# Substitutions in a minibinder against a bacterial lactoylglutathione lyase family enzyme

The target was a bacterial enzyme of the catechol 2,3-dioxygenase-like lactoylglutathione lyase family, possibly just one domain of it. The site combined helix and strand surfaces with several loops, mixing hydrophobic and polar groups.

Target sequence: MKKITFLLLSLAFTGCIWAQDNNTFALKMDHIALSVKDVNNSVAFYTTVLKLQEITNKTKKEGIRWISLGDGKEMHLISTMKEPVITNRAVHFAFMSANFDALVKALEAQNIMYWDWAGTKHNISVRADGVKQIYIQDPDGYWIEINSVK

Starting 73-residue binder: QIQDLFPRINAAVTYSSEPEESLKNLKKYKEILKEEIKSAGYSKKDTAKALEDLEDNYNQMKVFIKIWIKAEQ

Predicted starting complex, target first:
């Protein structure tokens, strides 16, 4: 009986080590930071168009404003842009939305352009798994995917 | 080149705390870019495409500045 108990404990301990090795450094997404031309314009976009919530900038540094991304994740908007952003839609960050269709209607009502993946204006991509997606740009030209992932 | 007009329009919007001054600068830069496109020696097709893209980018930037103006009221 003691030998069987030892073997079961050893197997459980080995399983814990194996799971820990799969995420050795315990990394989790924490925040993104964007260099922007004017933080006030950027905050107006993220809070009024995307309805995200501004939160307290814990650094207290002038020219920096923070947006909540939910689940303790943050977007840091930093007024340090020296050069325009030159990227393409393959370089983006993404939001999921349970209210995807309502968000697209809100973009249209505000005359905010959106594209599909191929670059077709005012078109919605549908993935093979049924997920809808669009691309928009913020005031500094950062590409943003919005999708219907549940 | 022609397809990169958004970064050039974005660069022209001044780093100003005055959103209405930013709107004035946007209008001025649009006219400058419009004349550059017309005088660049492109084909008729490429010129028309570039002018359409300039207008679309201008309108998008104008919407964002107007949202900013309203957010400060």
């Amino acid at each position: 009986m003691k030998k069987i108990t030892f073997l079961l404990l050893s197997l459980a301990f080995t399983g814990c080590i194996w799971a820990q090795d799969n995420n050795t450094f315990a990394l989790k997404m924490d925040h993104i930071a964007l260099s922007v031309k004017d933080v006030n314009n950027s905050v107006a976009f993220y809070t009024t168009v995307l309805k995200l919530q501004e939160i307290t900038n814990k650094t207290k540094k002038e020219g920096i404003r923070w947006i909540s991304l939910g689940d303790g994740k943050e977007m840091h908007l930093i007024s340090t842009m020296k050069e325009p952003v030159i990227t393409n839609r393959a370089v983006h960050f993404a939001f999921m939305s349970a209210n995807f269709d309502a968000l697209v209607k809100a973009l249209e009502a505000q005359n905010i352009m959106y594209w599909d993946w191929a670059g077709t204006k005012h078109n919605i991509s549908v993935r093979a798994d049924g997920v809808k997606q669009i691309y928009i740009q913020d005031p500094d030209g950062y590409w943003i995917e919005i999708n219907s992932v549940k | 080149q022609i397809q990169d007009l958004f970064p050039r329009i974005n660069a022209a919007v001044t780093y100003s705390s005055e959103p209405e001054e930013s709107l004035k600068n946007l209008k001025k830069y649009k006219e400058i870019l419009k004349e550059e496109i017309k005088s660049a020696g492109y084909s008729k097709k490429d010129t028309a495409k570039a002018l359409e893209d300039l207008e679309d980018n201008y309108n998008q930037m104008k919407v964002f500045i107007k949202i900013w103006i309203k957010a400060e009221q």

Every structure and binding outcome here was computed, and none was measured.

In the starting model, the binder's helix 1 lay along target P84, I86, D140 and G141. On helix 3, binder F64 sat among target F45, I112, D138 and P139, while binder W68 covered target D38, N40, N41 and A44. Each variant was built from and compared with the best design so far, called the reference.

## N10H and Y15D

With N10H and Y15D, predicted affinity stayed about where it was. On helix 1, H10 traded a backbone hydrogen bond to target K37 for a hydrogen bond to target D140. In the following loop, D15 only grazed target K37, where the tyrosine had rested. Gains and losses may have cancelled, and the starting design remained the reference.

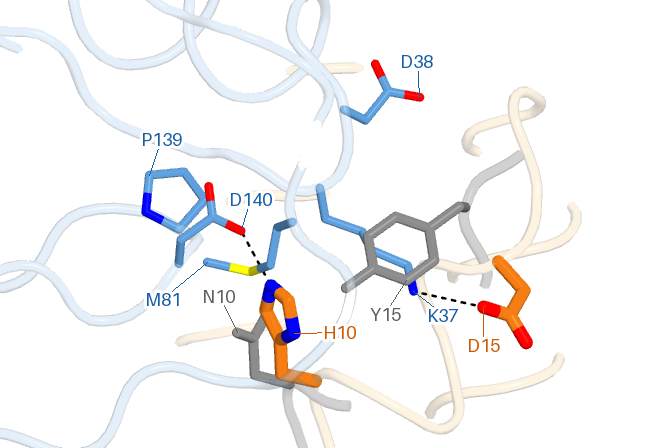
N10H and Y15D near target K37, P139 and D140, with old side chains gray, new ones orange and target residues blue. Here and below, any dashes link polar atoms that lie close in one sampled model; the discussion ignores those that don't recur across predictions.

## F6V and W68Q

When F6V and W68Q went into the binder, modelled affinity held. V6 lost helix 1's contact with target G141. Q68 covered less than the tryptophan but hydrogen-bonded to target N41, which may have compensated on this polar patch. Neither substitution was kept.

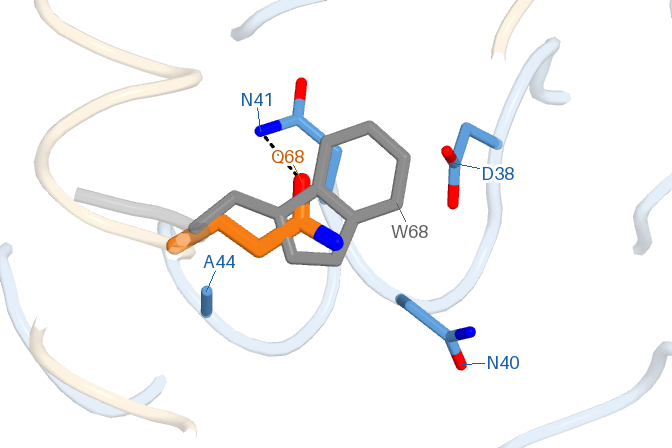
W68Q beside target D38, N40, N41 and A44.

## V13R and K27D

The bottom line on V13R and K27D was improved predicted binding. Neither R13 on helix 1 nor D27 on helix 2 touched the target consistently, but the binder shifted. Binder F6, P7 and A11 lost their original contacts, while I9 reached target P84, Y15 reached target P139, and the A12 backbone bonded to target K37. The benefit was presumably indirect and could not be assigned to either substitution. Both entered the reference.

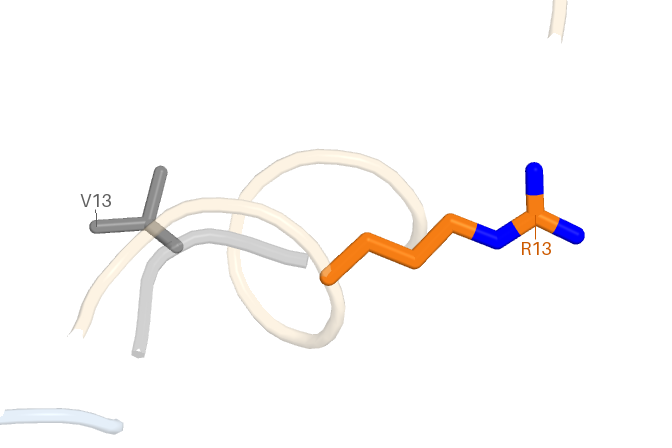
V13R, with the old binder laid onto the new pose.

## L5Y, P7A and Q60L

Under L5Y, P7A and Q60L, the interface was predicted to become stronger. On helix 3, L60 gave up a hydrogen bond to the target's M113 backbone but stayed against target I112, a natural partner for leucine. On helix 1, Y5 and A7 sat more loosely against target I86 and Q137, respectively. Meanwhile binder Q3 met target W115 and W143, and binder D4 hydrogen-bonded to that same W143. Either region could have supplied the gain, and all three substitutions were carried forward.

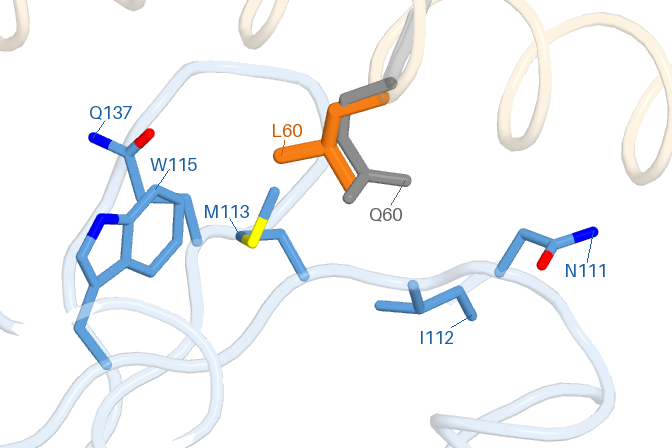
Q60L with target I112, M113 and W115.

## Y15Q, F64S and W68K

Computed affinity after Y15Q, F64S and W68K stood far below that of the reference. Q15 lost the tyrosine's hold on target K37 and P139, and S64 no longer reached target F45 or I112. K68 formed a salt bridge with target D38, but the binder now sat differently. Removing three aromatic rings probably cost too much buried surface, and the variant was dropped.

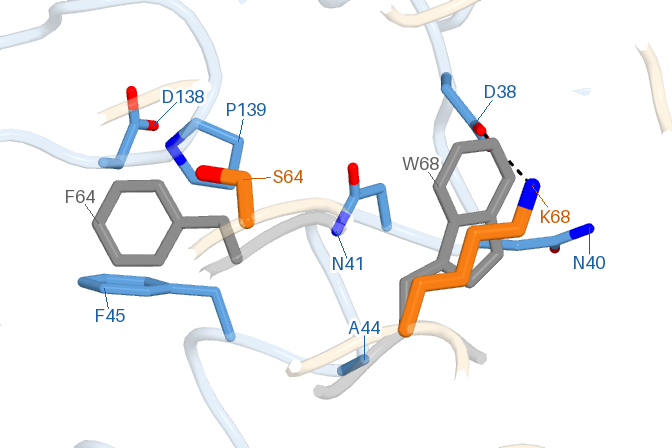
F64S and W68K near target D38, N41, F45 and P139.

## F64W and I67N

Expected affinity after F64W and I67N was reduced, so neither was kept. W64 retained target F45, I112 and P139 but lost Q137 and D138. One turn along, N67 replaced nonpolar contact with target T48 by hydrogen bonds to it and to the target's A44 backbone. Binder V63 also left target N111 and I112. The larger ring may have fitted poorly, or the new bonds may not have repaid the lost packing.

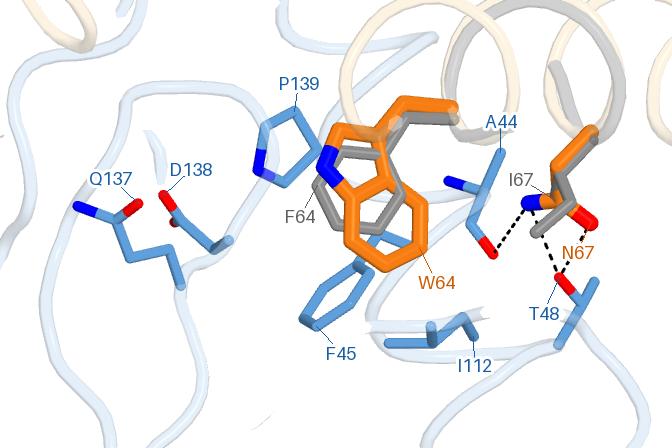
F64W and I67N among target A44, F45, T48 and I112.

## R8K, L60M and W68H

With R8K, L60M and W68H, affinity was predicted to decrease. On helix 1, R8 had hydrogen-bonded to target Y142 and the backbones of target V85 and D140, whereas K8 found no lasting partner. M60 added contact with target M113, H68 exchanged target D38 for A44, and the pose moved. Lysine cannot reproduce arginine's broad array of donors, a plausible cause that this variant did not isolate. The reference stood.

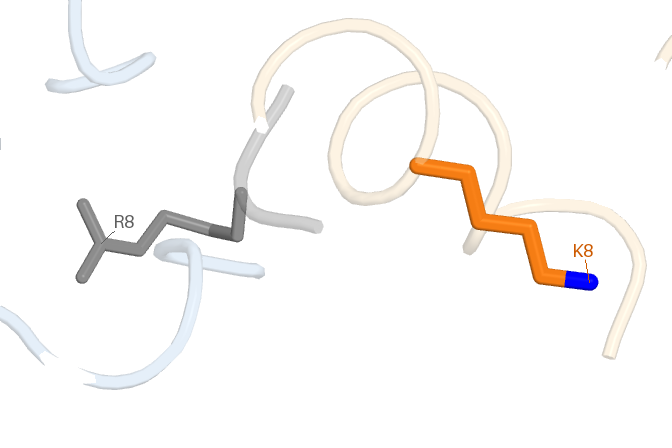
R8K, with the previous binder superimposed on the new pose.

## D4E

When D4E went in alone, computed affinity held roughly steady. In the N-terminal loop, E4 stayed against target T87 and N88 but lost the hydrogen bond to target W143, suggesting that this bond contributed little. The reference kept D4.

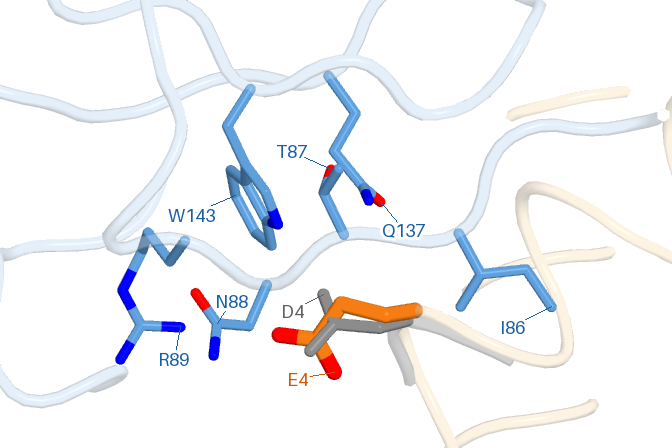
D4E beside target T87, N88 and W143.

## A11N, L33D and V63T

The verdict on A11N, L33D and V63T was poorer predicted binding. N11 on helix 1 loosened from target D140, as did T63 on helix 3 from target N111 and I112. Binder position 33, on helix 2, made no stable target contact, though replacing leucine with a charge might have disturbed the fold. A new salt bridge from binder D53 to target K121 did not rescue the variant, which was set aside.

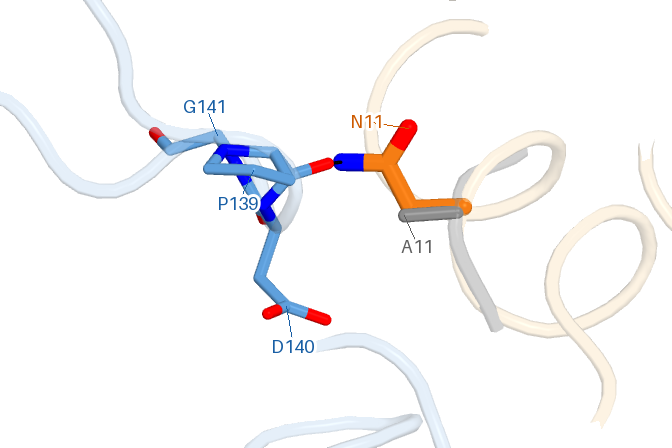
A11N near target P139, D140 and G141.

## W68A

Under W68A, the modelled interface became much weaker. Alanine kept target N41 but lost D38 and N40, the binder shifted, and its distant Q3 and D4 lost contacts too. Since glutamine had been tolerated in an earlier background, the position seemed to need reach or hydrogen bonding across this polar patch, and alanine offers little of either. W68 stayed.

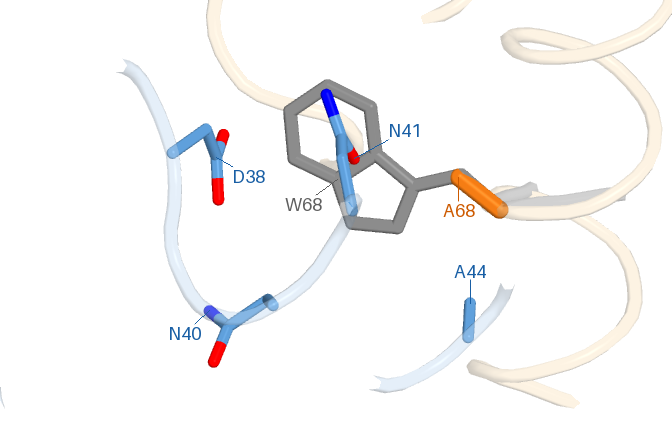
W68A facing target D38, N40, N41 and A44.

## R8H and A71P

Predicted affinity after R8H and A71P stood far below the reference's. H8 still bonded to the target's V85 backbone but lost the bonds to target D140 and Y142. Binder position 71 only skimmed the target before and after, although proline could have distorted the end of helix 3. Either substitution might have been responsible, and neither was kept.

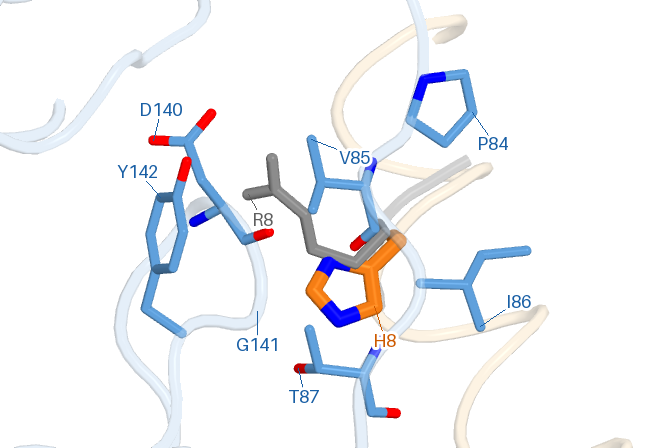
R8H among target V85, I86, D140 and Y142.

## A7I and F64G

Affinity after A7I and F64G was computed to be reduced. I7 remained as peripheral as the alanine, while G64 gave up all the ring's contacts, including target F45, I112 and P139. That loss, together with glycine's poor helix propensity, seemed the likelier cause. The reference was unchanged.

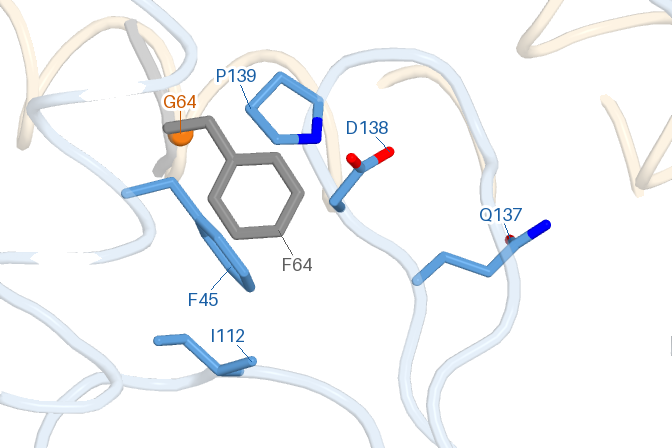
F64G with target F45, I112 and P139.

## D4N

With D4N, predicted affinity increased. N4 hydrogen-bonded to the side chain and backbone of target T87 and to the backbone of target G141. Binder I2 also paired backbones with target R89, while binder Q3 moved from the target's tryptophans to its I86. Unlike aspartate or glutamate, asparagine has a side chain that can donate hydrogen bonds to backbone carbonyls, which probably explained the gain. This variant became the reference.

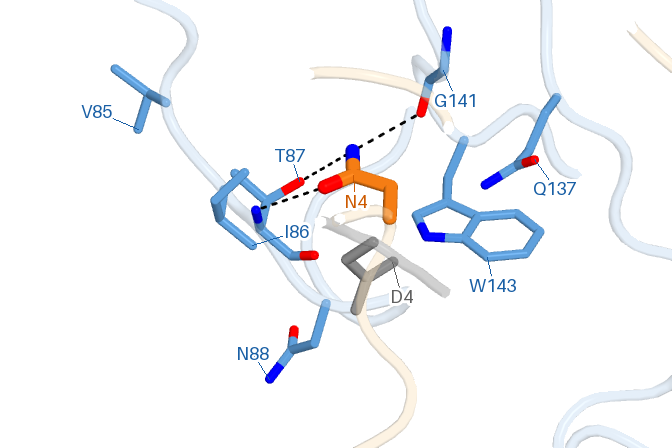
D4N near target T87, N88, G141 and W143.

## I2T, E52A and L60E

When I2T, E52A and L60E went in, expected affinity fell sharply. The binder could not be placed reliably, so only the old contacts offered clues. I2 had rested on target R89, G119 and W143, E52 on helix 3 had formed a salt bridge with target K121, and L60 had met target I112. Losing hydrophobic contact and a charge pair together may have been too much. All three substitutions were discarded.

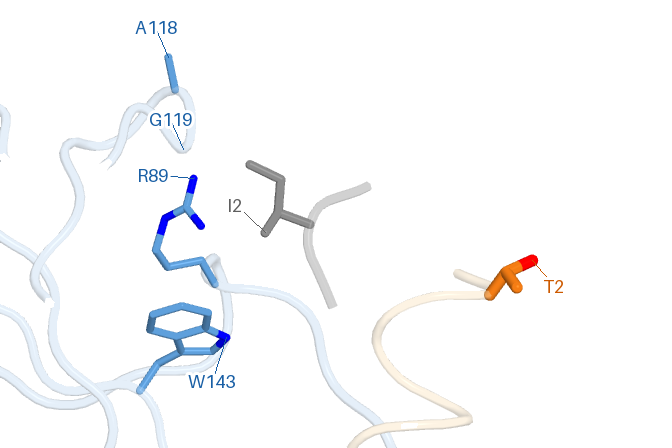
I2T laid onto the earlier design's pose, near target R89, G119 and W143.

## A12P

For A12P, the bottom line was poorer modelled binding. P12 touched target K37 but lost the backbone hydrogen bond to it, along with contact with target P84. The pose shifted, and binder I2 lost its pairing with target R89. Proline probably distorted helix 1, and A12 was retained.

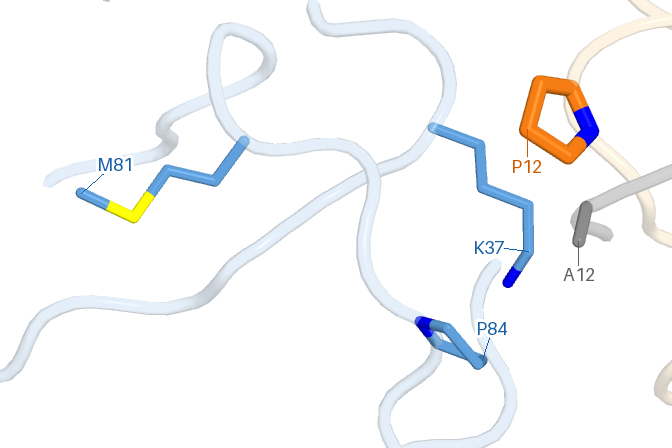
A12P beside target K37, M81 and P84.

## N4Y, A12P and L60Q

Under N4Y, A12P and L60Q, the interface was predicted to become far weaker. Y4 lost the asparagine's whole network with target T87 and G141, and P12 again lacked the bond to target K37. Q60 recovered its bond to the target's M113 backbone, evidently without compensating. The drop exceeded that of A12P alone, suggesting an added cost at binder position 4, 60 or both. The reference stood.

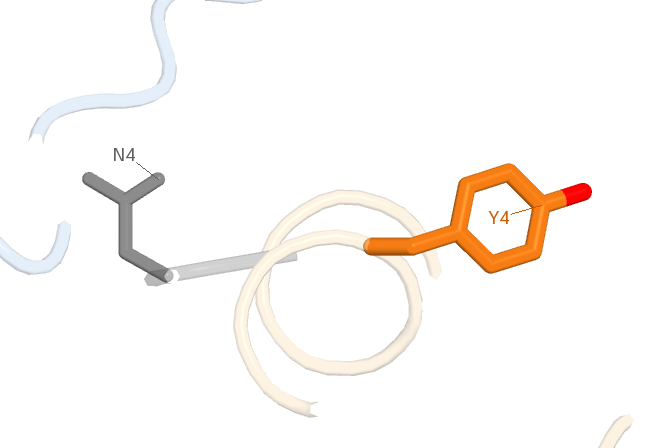
N4Y, with the old binder overlaid on the new pose.

## K30Y

Computed affinity after K30Y stood far below that of the reference. Neither residue at this helix 2 position engaged the target steadily. Binder I2 and Q3 lost contacts with target R89, G119 and I86, but nothing at the substituted site explained why. K30 stayed.

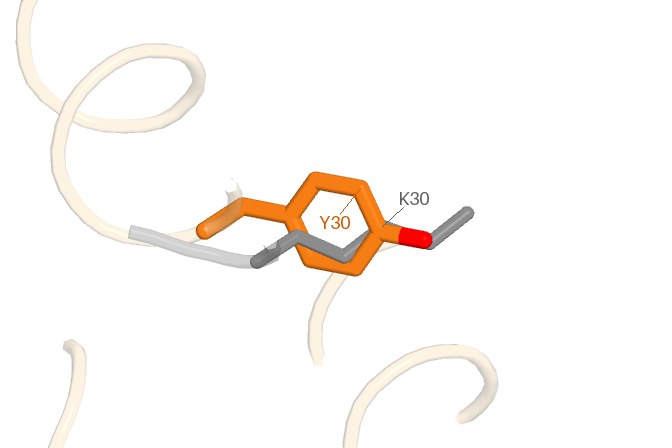
K30Y on the binder, with no target residue close enough to draw.

## I67V

Predicted affinity after I67V was reduced. On helix 3, isoleucine had lightly brushed target A44, T48, V49, Q110 and I112, whereas the shorter valine settled against target V49. Binder I2 and Q3 again lost contacts. Broad, light coverage may have been worth more than a closer local fit, and I67 was retained.

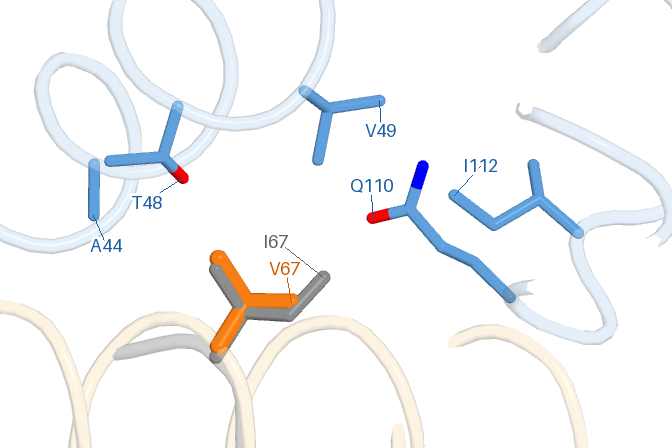
I67V among target A44, T48, V49, Q110 and I112.

## The final design and what the target favored

The best design carried D4N, L5Y, P7A, V13R, K27D and Q60L. Its interface was confidently modelled, and its predicted binding was far better than the starting design's.

Final sequence: QIQNYFARINAARTYSSEPEESLKNLDKYKEILKEEIKSAGYSKKDTAKALEDLEDNYNLMKVFIKIWIKAEQ

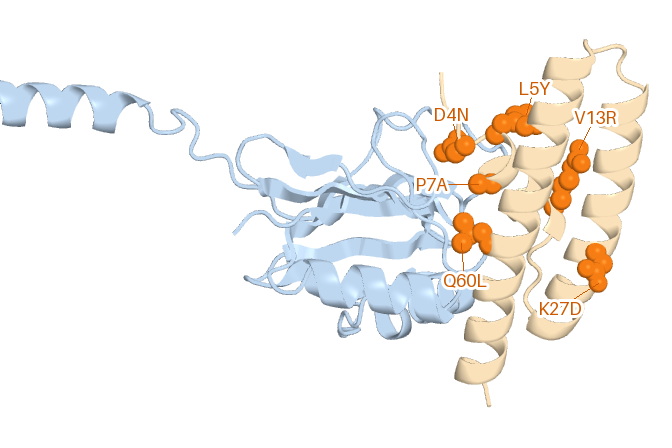
The final complex, with the target pale blue, the binder pale orange and side chains that differ from the start as orange spheres.

Near the binder's N-terminus, the predictions favored hydrogen bonds to the target's loop backbones. That meant asparagine at position 4 for target T87 and G141 and, judging from combined substitutions, arginine at 8 for target V85 and D140. Binder I2 paired with target R89, while binder A12 and Y15 held target K37.

On helix 3, they favored a hydrophobic face of L60, V63, F64 and I67 around target I112 and F45, though only I67 was tested alone. Binder position 68 did best with a side chain able to engage the patch around target N41, namely tryptophan or possibly glutamine. Binder E52 and D56 supplied acidic partners for target K121.

The predictions disfavored proline in the contacting helices, very small residues at binder positions 64 and 68, and combinations that made the hydrophobic face more polar. Substitutions away from the interface moved predicted affinity in both directions, so those positions could not be assumed neutral.